Q: The target is an HPt domain-containing protein from Arthrobacter: MIAVFDVAVFDRLIDDLDSRVIALNFLRDFTEMLDDRMNAIEQALKAESFDESLRSLHSLRASAAMIGARQLDASTTLALETKHFEATAIGPLVRKLQGQADLFRTASARIATLDDSVEHHANARRRA

The starting antibody Fv, numbered sequentially along each chain (H: heavy, L: light, target residues unprefixed), is: VH: QVQLQESGPGLVAPSQSLSITCTVSGFSFPDHSDNWVRQPPGKGLEWLGMIDDLAVVSYNSALKSRLSISKDNSKSQVFLKMNSLHTDDTARYYCARAELEVIVYWGQGTTLTVSS VL: DIVLTQSPASLSASVGETVTITCRASGNIKDKLAWYQQKQGKSPQLLVYYASNLEDGVPSRFSGSGSGTQYSLKINSLQPEDFGSYYCQHNEGFYRTFGGGTKLEIK

Predicted starting complex, target first:
Amino acid sequence: MIAVFDVAVFDRLIDDLDSRVIALNFLRDFTEMLDDRMNAIEQALKAESFDESLRSLHSLRASAAMIGARQLDASTTLALETKHFEATAIGPLVRKLQGQADLFRTASARIATLDDSVEHHANARRRA
Amino acid sequence: QVQLQESGPGLVAPSQSLSITCTVSGFSFPDHSDNWVRQPPGKGLEWLGMIDDLAVVSYNSALKSRLSISKDNSKSQVFLKMNSLHTDDTARYYCARAELEVIVYWGQGTTLTVSS
Amino acid sequence: DIVLTQSPASLSASVGETVTITCRASGNIKDKLAWYQQKQGKSPQLLVYYASNLEDGVPSRFSGSGSGTQYSLKINSLQPEDFGSYYCQHNEGFYRTFGGGTKLEIK
Repeated sequence: MIAVFDVAVFDRLIDDLDSRVIALNFLRDFTEMLDDRMNAIEQALKAESFDESLRSLHSLRASAAMIGARQLDASTTLALETKHFEATAIGPLVRKLQGQADLFRTASARIATLDDSVEHHANARRRA
Repeated sequence: QVQLQESGPGLVAPSQSLSITCTVSGFSFPDHSDNWVRQPPGKGLEWLGMIDDLAVVSYNSALKSRLSISKDNSKSQVFLKMNSLHTDDTARYYCARAELEVIVYWGQGTTLTVSS
Repeated sequence: DIVLTQSPASLSASVGETVTITCRASGNIKDKLAWYQQKQGKSPQLLVYYASNLEDGVPSRFSGSGSGTQYSLKINSLQPEDFGSYYCQHNEGFYRTFGGGTKLEIK
């Protein structure tokens, strides 16, 4: 399993924007839009709309690459290399992307709330 | 108890790539990370990078362009890949498990020699 | 890009003495500092976590202290088994750094 999230890519976004707050807003917006983006990809593929399929996959890939969502970047890249989708392949692709989106949502919540108390972690270790 | 075992090639020529596998056994906290650390002969410890339980990765910034860390949860394995090896990469390579962000368990390490 | 500067780089002391090793961080690490002992030919072992918490099984003659950017490891009543190398390591954020190490030799 390759990385769900690469922190160095997100750190580069922080540096480019010169603001952690603005970068965290992009992260939040990306995660909140994931369901809509998956639905757009599914609808475009089922409708056999080549132009809409490319646009929706490219949009997700570009956002994933910018934020550090490695699995989503890789899977959309592979999908864009496929010239023709069999009808039976659309469901599995969308489920794969949705699974990766769920993993990313969980990982990004840890990134967004990284402010763990030393006291909390020390107490948890002593109880172990 | 957590145990870690590194397995690597031992000897590699310059410019080639290193691949090391860490096999992890035993029970650990859910919030964990697996860390790669190296130690050149007679020198100190250098952190290379880590992958956590959610597959979030981070790397030593000086080495980031050459490093890749991944895992296979079904096999309880963590992988380190390092490209473009140089003789200065000669070291003992450890995998180490952190619980609640503190490294607690270390493997024995495996020696990599980069020589022509 | 937190740098840990460890002092001294080497130290000679007699059994029964008290020694102190320091670790200075280039930025605030919020007590997220660990101390490790490495005996020659062995893997490192955790001594202290989160600046001042002694790991189970570590003798009480070891203690850690400090905050912000300045941290110390103290060894009271030095024993023959205490010599080896000592490293500090921070875990602030998503990056980790080791100090340069302190080699403790017994006179």

All structures and binding effects here are computed, not measured.

What do H:Asp31Arg and H:Ala55Leu do together?

A: They are predicted to strengthen binding and become the baseline. In CDR-H1, H:Arg31 trades a salt bridge with Arg110 for one with Asp116, and lies against Arg110 despite their like charges. In CDR-H2, H:Leu55 keeps the backbone hydrogen bond to Val4 and adds one to Phe5. This round cannot separate their contributions.

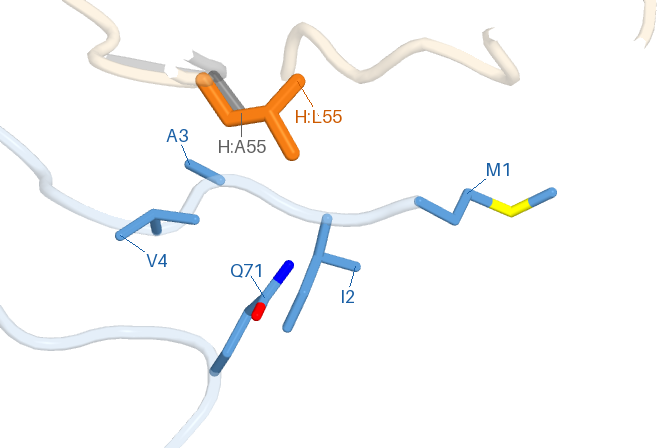
H:Ala55Leu near Met1, Ala3 and Val4, with the old side chain gray, the new one orange and the target blue. Throughout, dashed lines are the polar contacts of just the one model drawn; the text counts only contacts that most of the models share.

Q: How about H:Val56Leu with L:Tyr49Ile?

A: The pair is predicted to weaken binding, so the baseline stays. H:Leu56 extends beyond Phe5 and Ala107 to Arg110 and Ile111. However, the smaller framework residue L:Ile49 loses Arg125, and neighboring L:Tyr50 loses its hydrogen bond to His121. Either mutation could be responsible.

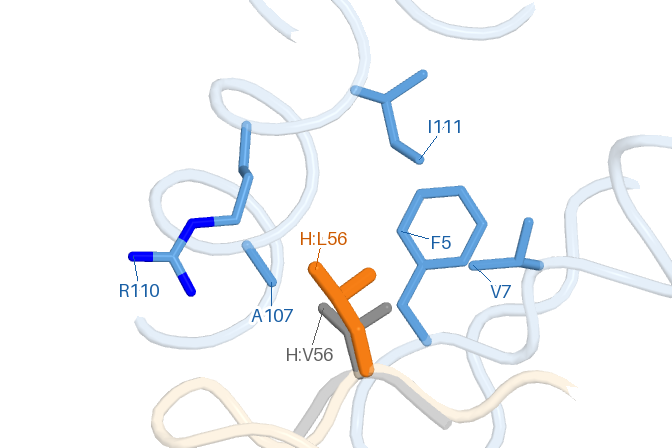
H:Val56Leu beside Phe5, Ala107, Arg110 and Ile111.

Q: What about H:Glu101Asp in CDR-H3?

A: Predicted binding is essentially unchanged, and glutamate stays. The shorter acid withdraws from the like-charged Asp116 but only grazes His121, so relieved repulsion may offset lost packing.

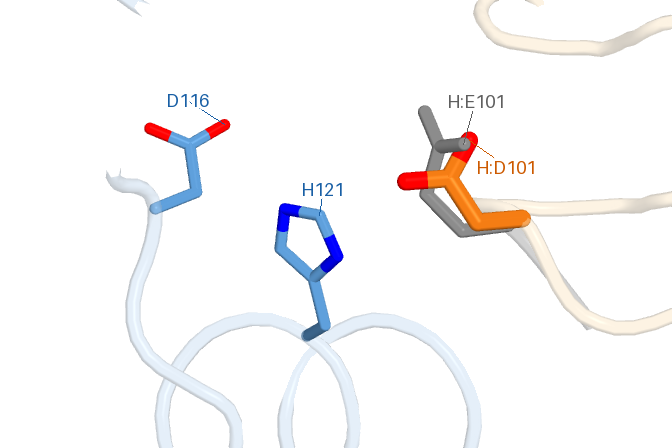
H:Glu101Asp near Asp116 and His121.

Q: And H:Asp53Val with L:Tyr95Trp?

A: These are predicted to weaken binding greatly and are dropped. No reliable pose emerges, so the new contacts are unknown. Valine cannot reproduce the salt bridge from H:Asp53 to Arg110, and tryptophan lacks the hydroxyl with which L:Tyr95 can bond to Asp11. Both are plausible causes.

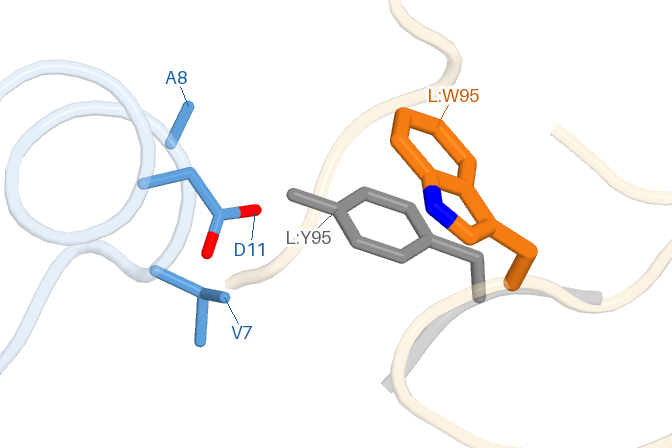
L:Tyr95Trp, overlaid on the earlier pose, near Val7, Ala8 and Asp11.

Q: Does H:Ser58Gly matter?

A: Binding is predicted to stay about level, and serine remains. Glycine gives up the contact with Val7, which suggests that this CDR-H2 side chain contributes little.

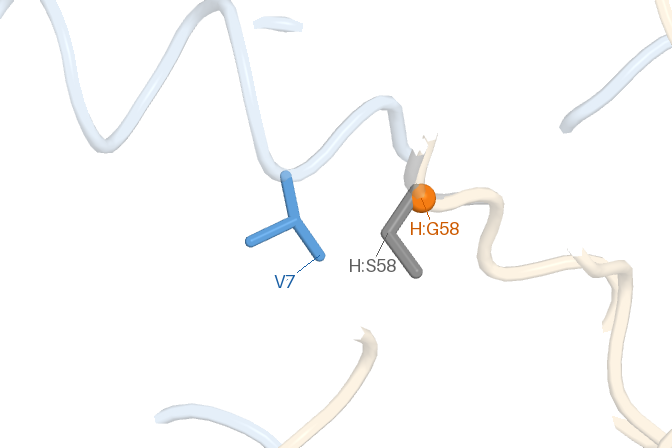
H:Ser58Gly next to Val7.

Q: What happens with H:Asp53Tyr?

A: It is predicted to weaken binding and is not kept. The salt bridge to Arg110 gives way to a glancing touch. H:Glu101 now pairs with that arginine, but apparently cannot make up for an acid at position 53.

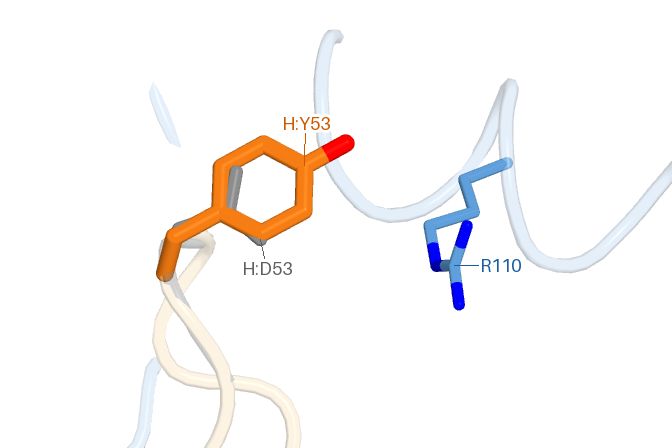
H:Asp53Tyr beside Arg110.

Q: And H:Leu100Glu, in CDR-H3?

A: This mutation is predicted to strengthen binding and joins the baseline. Glutamate keeps leucine's packing against His121 and Ala124, reaches Arg125, and hydrogen-bonds to His121, while L:Tyr50 loses its own bond there. A long acidic side chain probably suits this polar, positively charged stretch of helix.

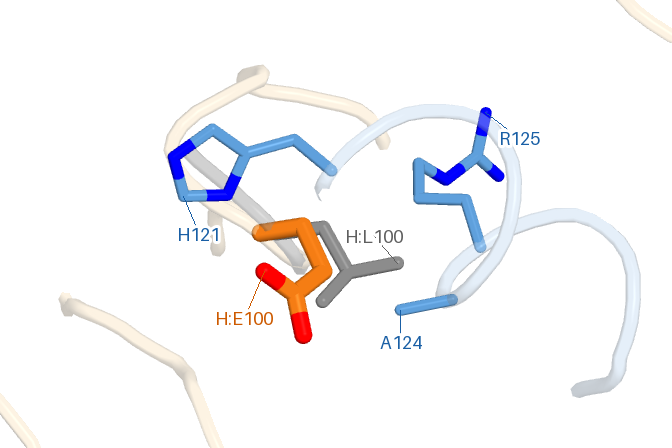
H:Leu100Glu against His121, Ala124 and Arg125.

Q: What if position 55 reverts, through H:Leu55Ala?

A: The prediction hardly moves, so leucine stays. Alanine loses Ala3 and the backbone bond to Phe5, but retains Met1 and the backbone bond to Val4. Leucine's bulk seems dispensable, which points to H:Arg31 as the likelier source of the first round's gain.

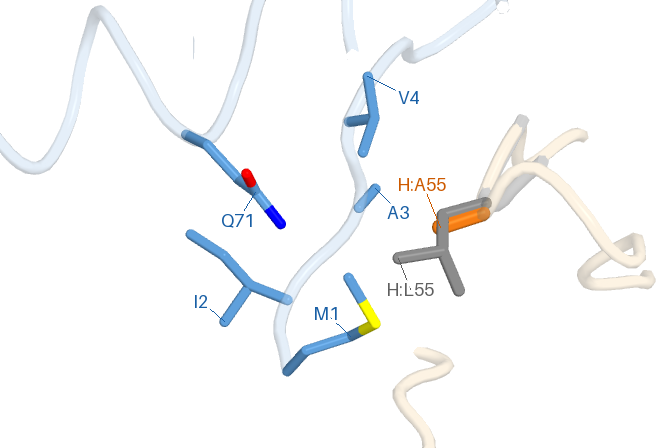
H:Leu55Ala beside Met1, Ala3 and Val4.

Q: How does H:Arg31Trp fare?

A: It is predicted to weaken binding sharply, and arginine stays. Tryptophan rests on Arg110 and Leu114 but cannot form the salt bridge to Asp116. That charge pair appears to be worth more than aromatic packing, even with another positive charge nearby.

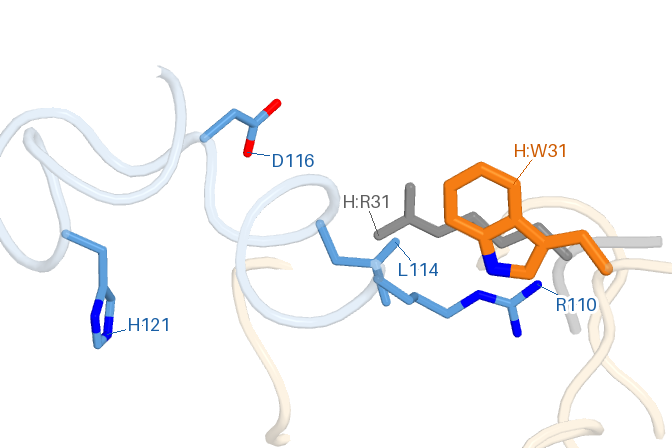
H:Arg31Trp among Arg110, Leu114, Asp116 and His121.

Q: What of H:Asp52Thr with L:Phe94Trp?

A: Together they are predicted to weaken binding, and neither is kept. H:Thr52 loses the salt bridge to Arg110 and finds no lasting partner. In CDR-L3, the larger L:Trp94 holds Val7 and Ile111 but misses Leu114. The lost charge is a likely cause, though it is not isolated.

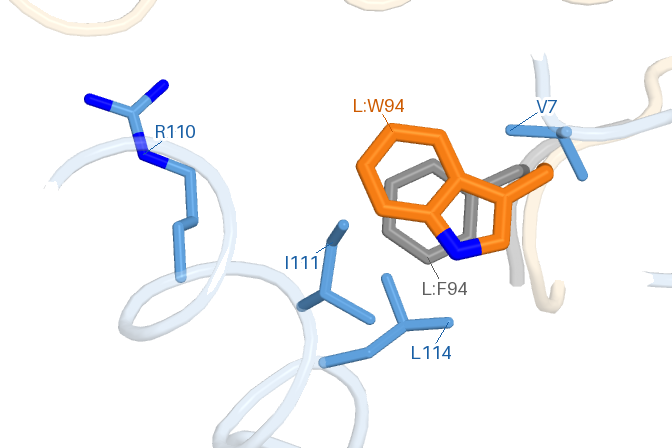
L:Phe94Trp near Val7, Ile111 and Leu114.

Q: And H:Leu55Pro with L:Asn53Asp?

A: This combination is predicted to weaken binding substantially and is discarded. The pose shifts. Proline, which restricts the backbone and has no amide hydrogen, keeps the bond to Val4 but loses the one to Phe5. Alanine lost that bond harmlessly, so distortion of the loop is a better guess. The CDR-L2 mutation may also matter: L:Asp53 loses the hydrogen bond to Arg126, despite its complementary charge.

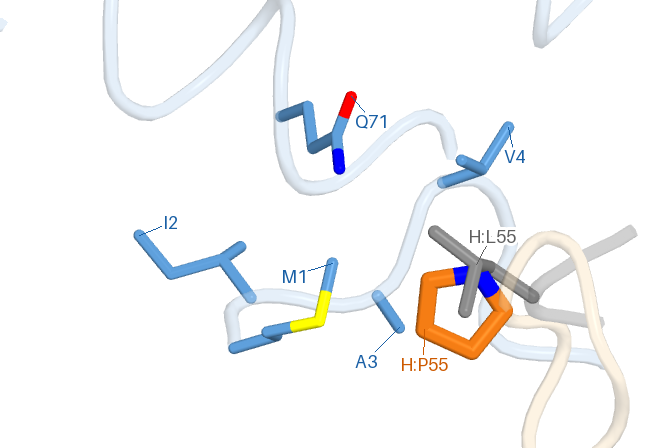
H:Leu55Pro alongside Met1, Ala3 and Val4.

Q: What do L:Tyr50Gln and L:Phe94Val do?

A: Removing both rings is predicted to weaken binding, so the baseline holds. L:Gln50 no longer covers Val118, His121 and Ala122, while L:Val94 reaches Val7 but not Ile111 or Leu114. Both sites lose packing, and either could explain the result.

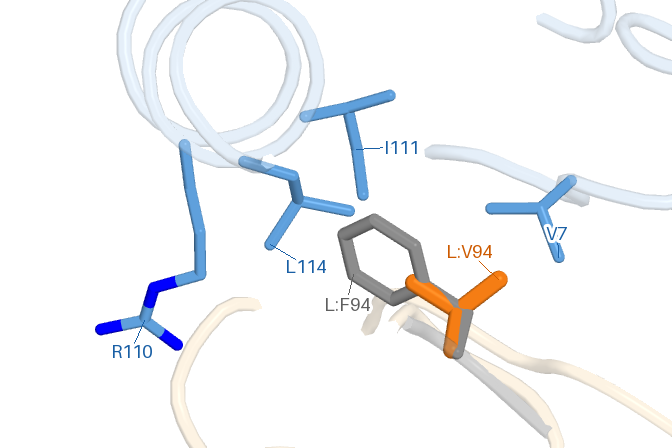
L:Phe94Val near Val7, Ile111 and Leu114.

Q: How about H:Asp52Asn with H:Glu100Lys?

A: They are predicted to weaken binding severely and are set aside. H:Asn52 keeps aspartate's shape but not its charge or its bridge to Arg110. H:Lys100 loses His121 and Ala124 and puts a positive charge against Arg125, whose salt bridge with H:Glu99 disappears. Both mutations remove acids facing basic residues, so they may share the blame.

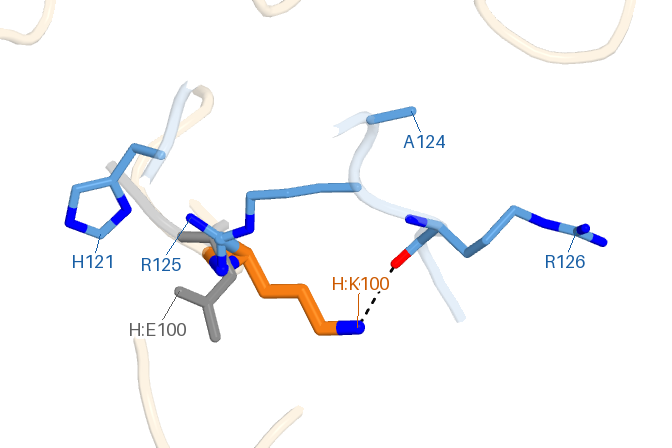
H:Glu100Lys near His121, Ala124 and Arg125.

Q: What does H:Leu54Phe do?

A: It is predicted to weaken binding considerably, so leucine remains. Phenylalanine meets the same Thr106, Ala107 and Arg110, so its own contacts do not explain the drop. Nearby, H:Leu55 loses Ala3 and H:Ser58 loses Val7, hinting that the rigid ring nudges CDR-H2 out of place.

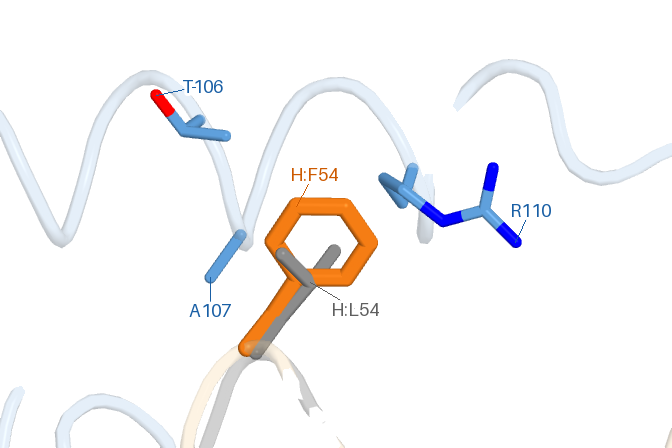
H:Leu54Phe against Thr106, Ala107 and Arg110.

Q: And L:Phe94Tyr?

A: No real change in binding is predicted, and phenylalanine stays. Tyrosine keeps Val7 and Ile111 while losing Leu114. That contact therefore looks expendable, and its loss alone probably does not explain the earlier result with tryptophan.

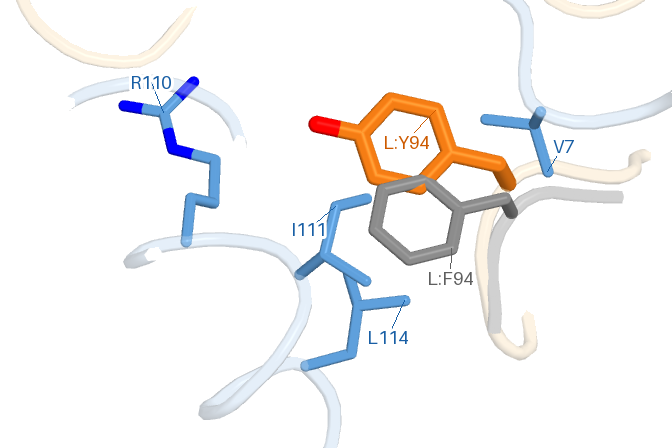
L:Phe94Tyr near Val7, Ile111 and Leu114.

Q: What about H:Val56Ile?

A: Isoleucine is predicted to strengthen binding and enters the baseline. It keeps Phe5 and Ala107 and adds Arg110 and Ile111, plausibly filling a largely hydrophobic space better. Leucine reached the same residues, so that earlier setback may reflect its different branching or the accompanying L:Tyr49Ile.

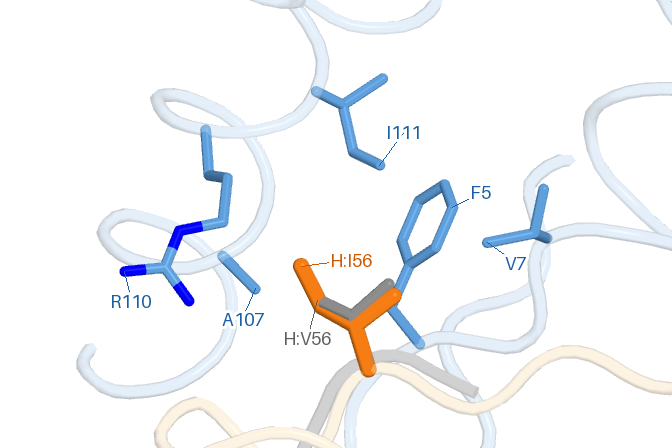
H:Val56Ile among Phe5, Ala107, Arg110 and Ile111.

Q: And H:Ile56Glu?

A: Glutamate is predicted to weaken binding drastically and is not adopted. The complex has no dependable pose to inspect. Burying a charge among Phe5, Ala107 and Ile111 is probably too costly, even with Arg110 close by.

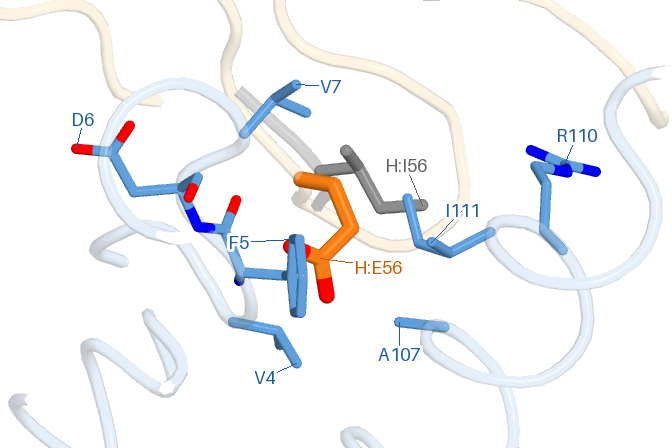
H:Ile56Glu, overlaid on the earlier pose, near Phe5, Ala107, Arg110 and Ile111.

Q: Which design is best overall?

A: The one carrying H:Asp31Arg, H:Ala55Leu, H:Val56Ile and H:Leu100Glu. It is predicted to bind far more strongly than the start, with a confidently modelled interface.

Its sequence is: VH: QVQLQESGPGLVAPSQSLSITCTVSGFSFPRHSDNWVRQPPGKGLEWLGMIDDLLIVSYNSALKSRLSISKDNSKSQVFLKMNSLHTDDTARYYCARAEEEVIVYWGQGTTLTVSS VL: DIVLTQSPASLSASVGETVTITCRASGNIKDKLAWYQQKQGKSPQLLVYYASNLEDGVPSRFSGSGSGTQYSLKINSLQPEDFGSYYCQHNEGFYRTFGGGTKLEIK

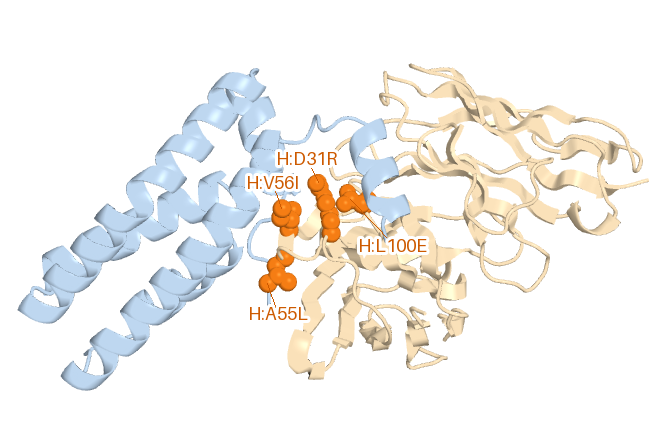
The final complex, with the target pale blue, the binder pale orange and the mutated side chains as orange spheres.

Q: What does this target want from a binder?

A: The predictions favor matched charges around a closely fitted hydrophobic patch. Arg110 is met by aspartates at H:52 and H:53, Asp116 by arginine at H:31, and His121 and Arg125 by glutamates at H:100 and H:99.

CDR-H2 pairs its backbone with the target's N-terminal stretch, with leucine favored at H:54, isoleucine at H:56, and either alanine or leucine at H:55. On the light chain, the favored design keeps phenylalanine at L:94 over Val7 and Ile111, where tyrosine also serves, and tyrosines at L:50 and L:95. Positions H:58 and H:101 tolerate the small changes tried.

The predictions argue against a charge at H:56 and against aromatic rings at H:31, H:53 or H:54. On the less certain evidence of paired mutations, they also disfavor proline at H:55, a neutral H:52, lysine at H:100 and shrinking the light chain's aromatic side chains.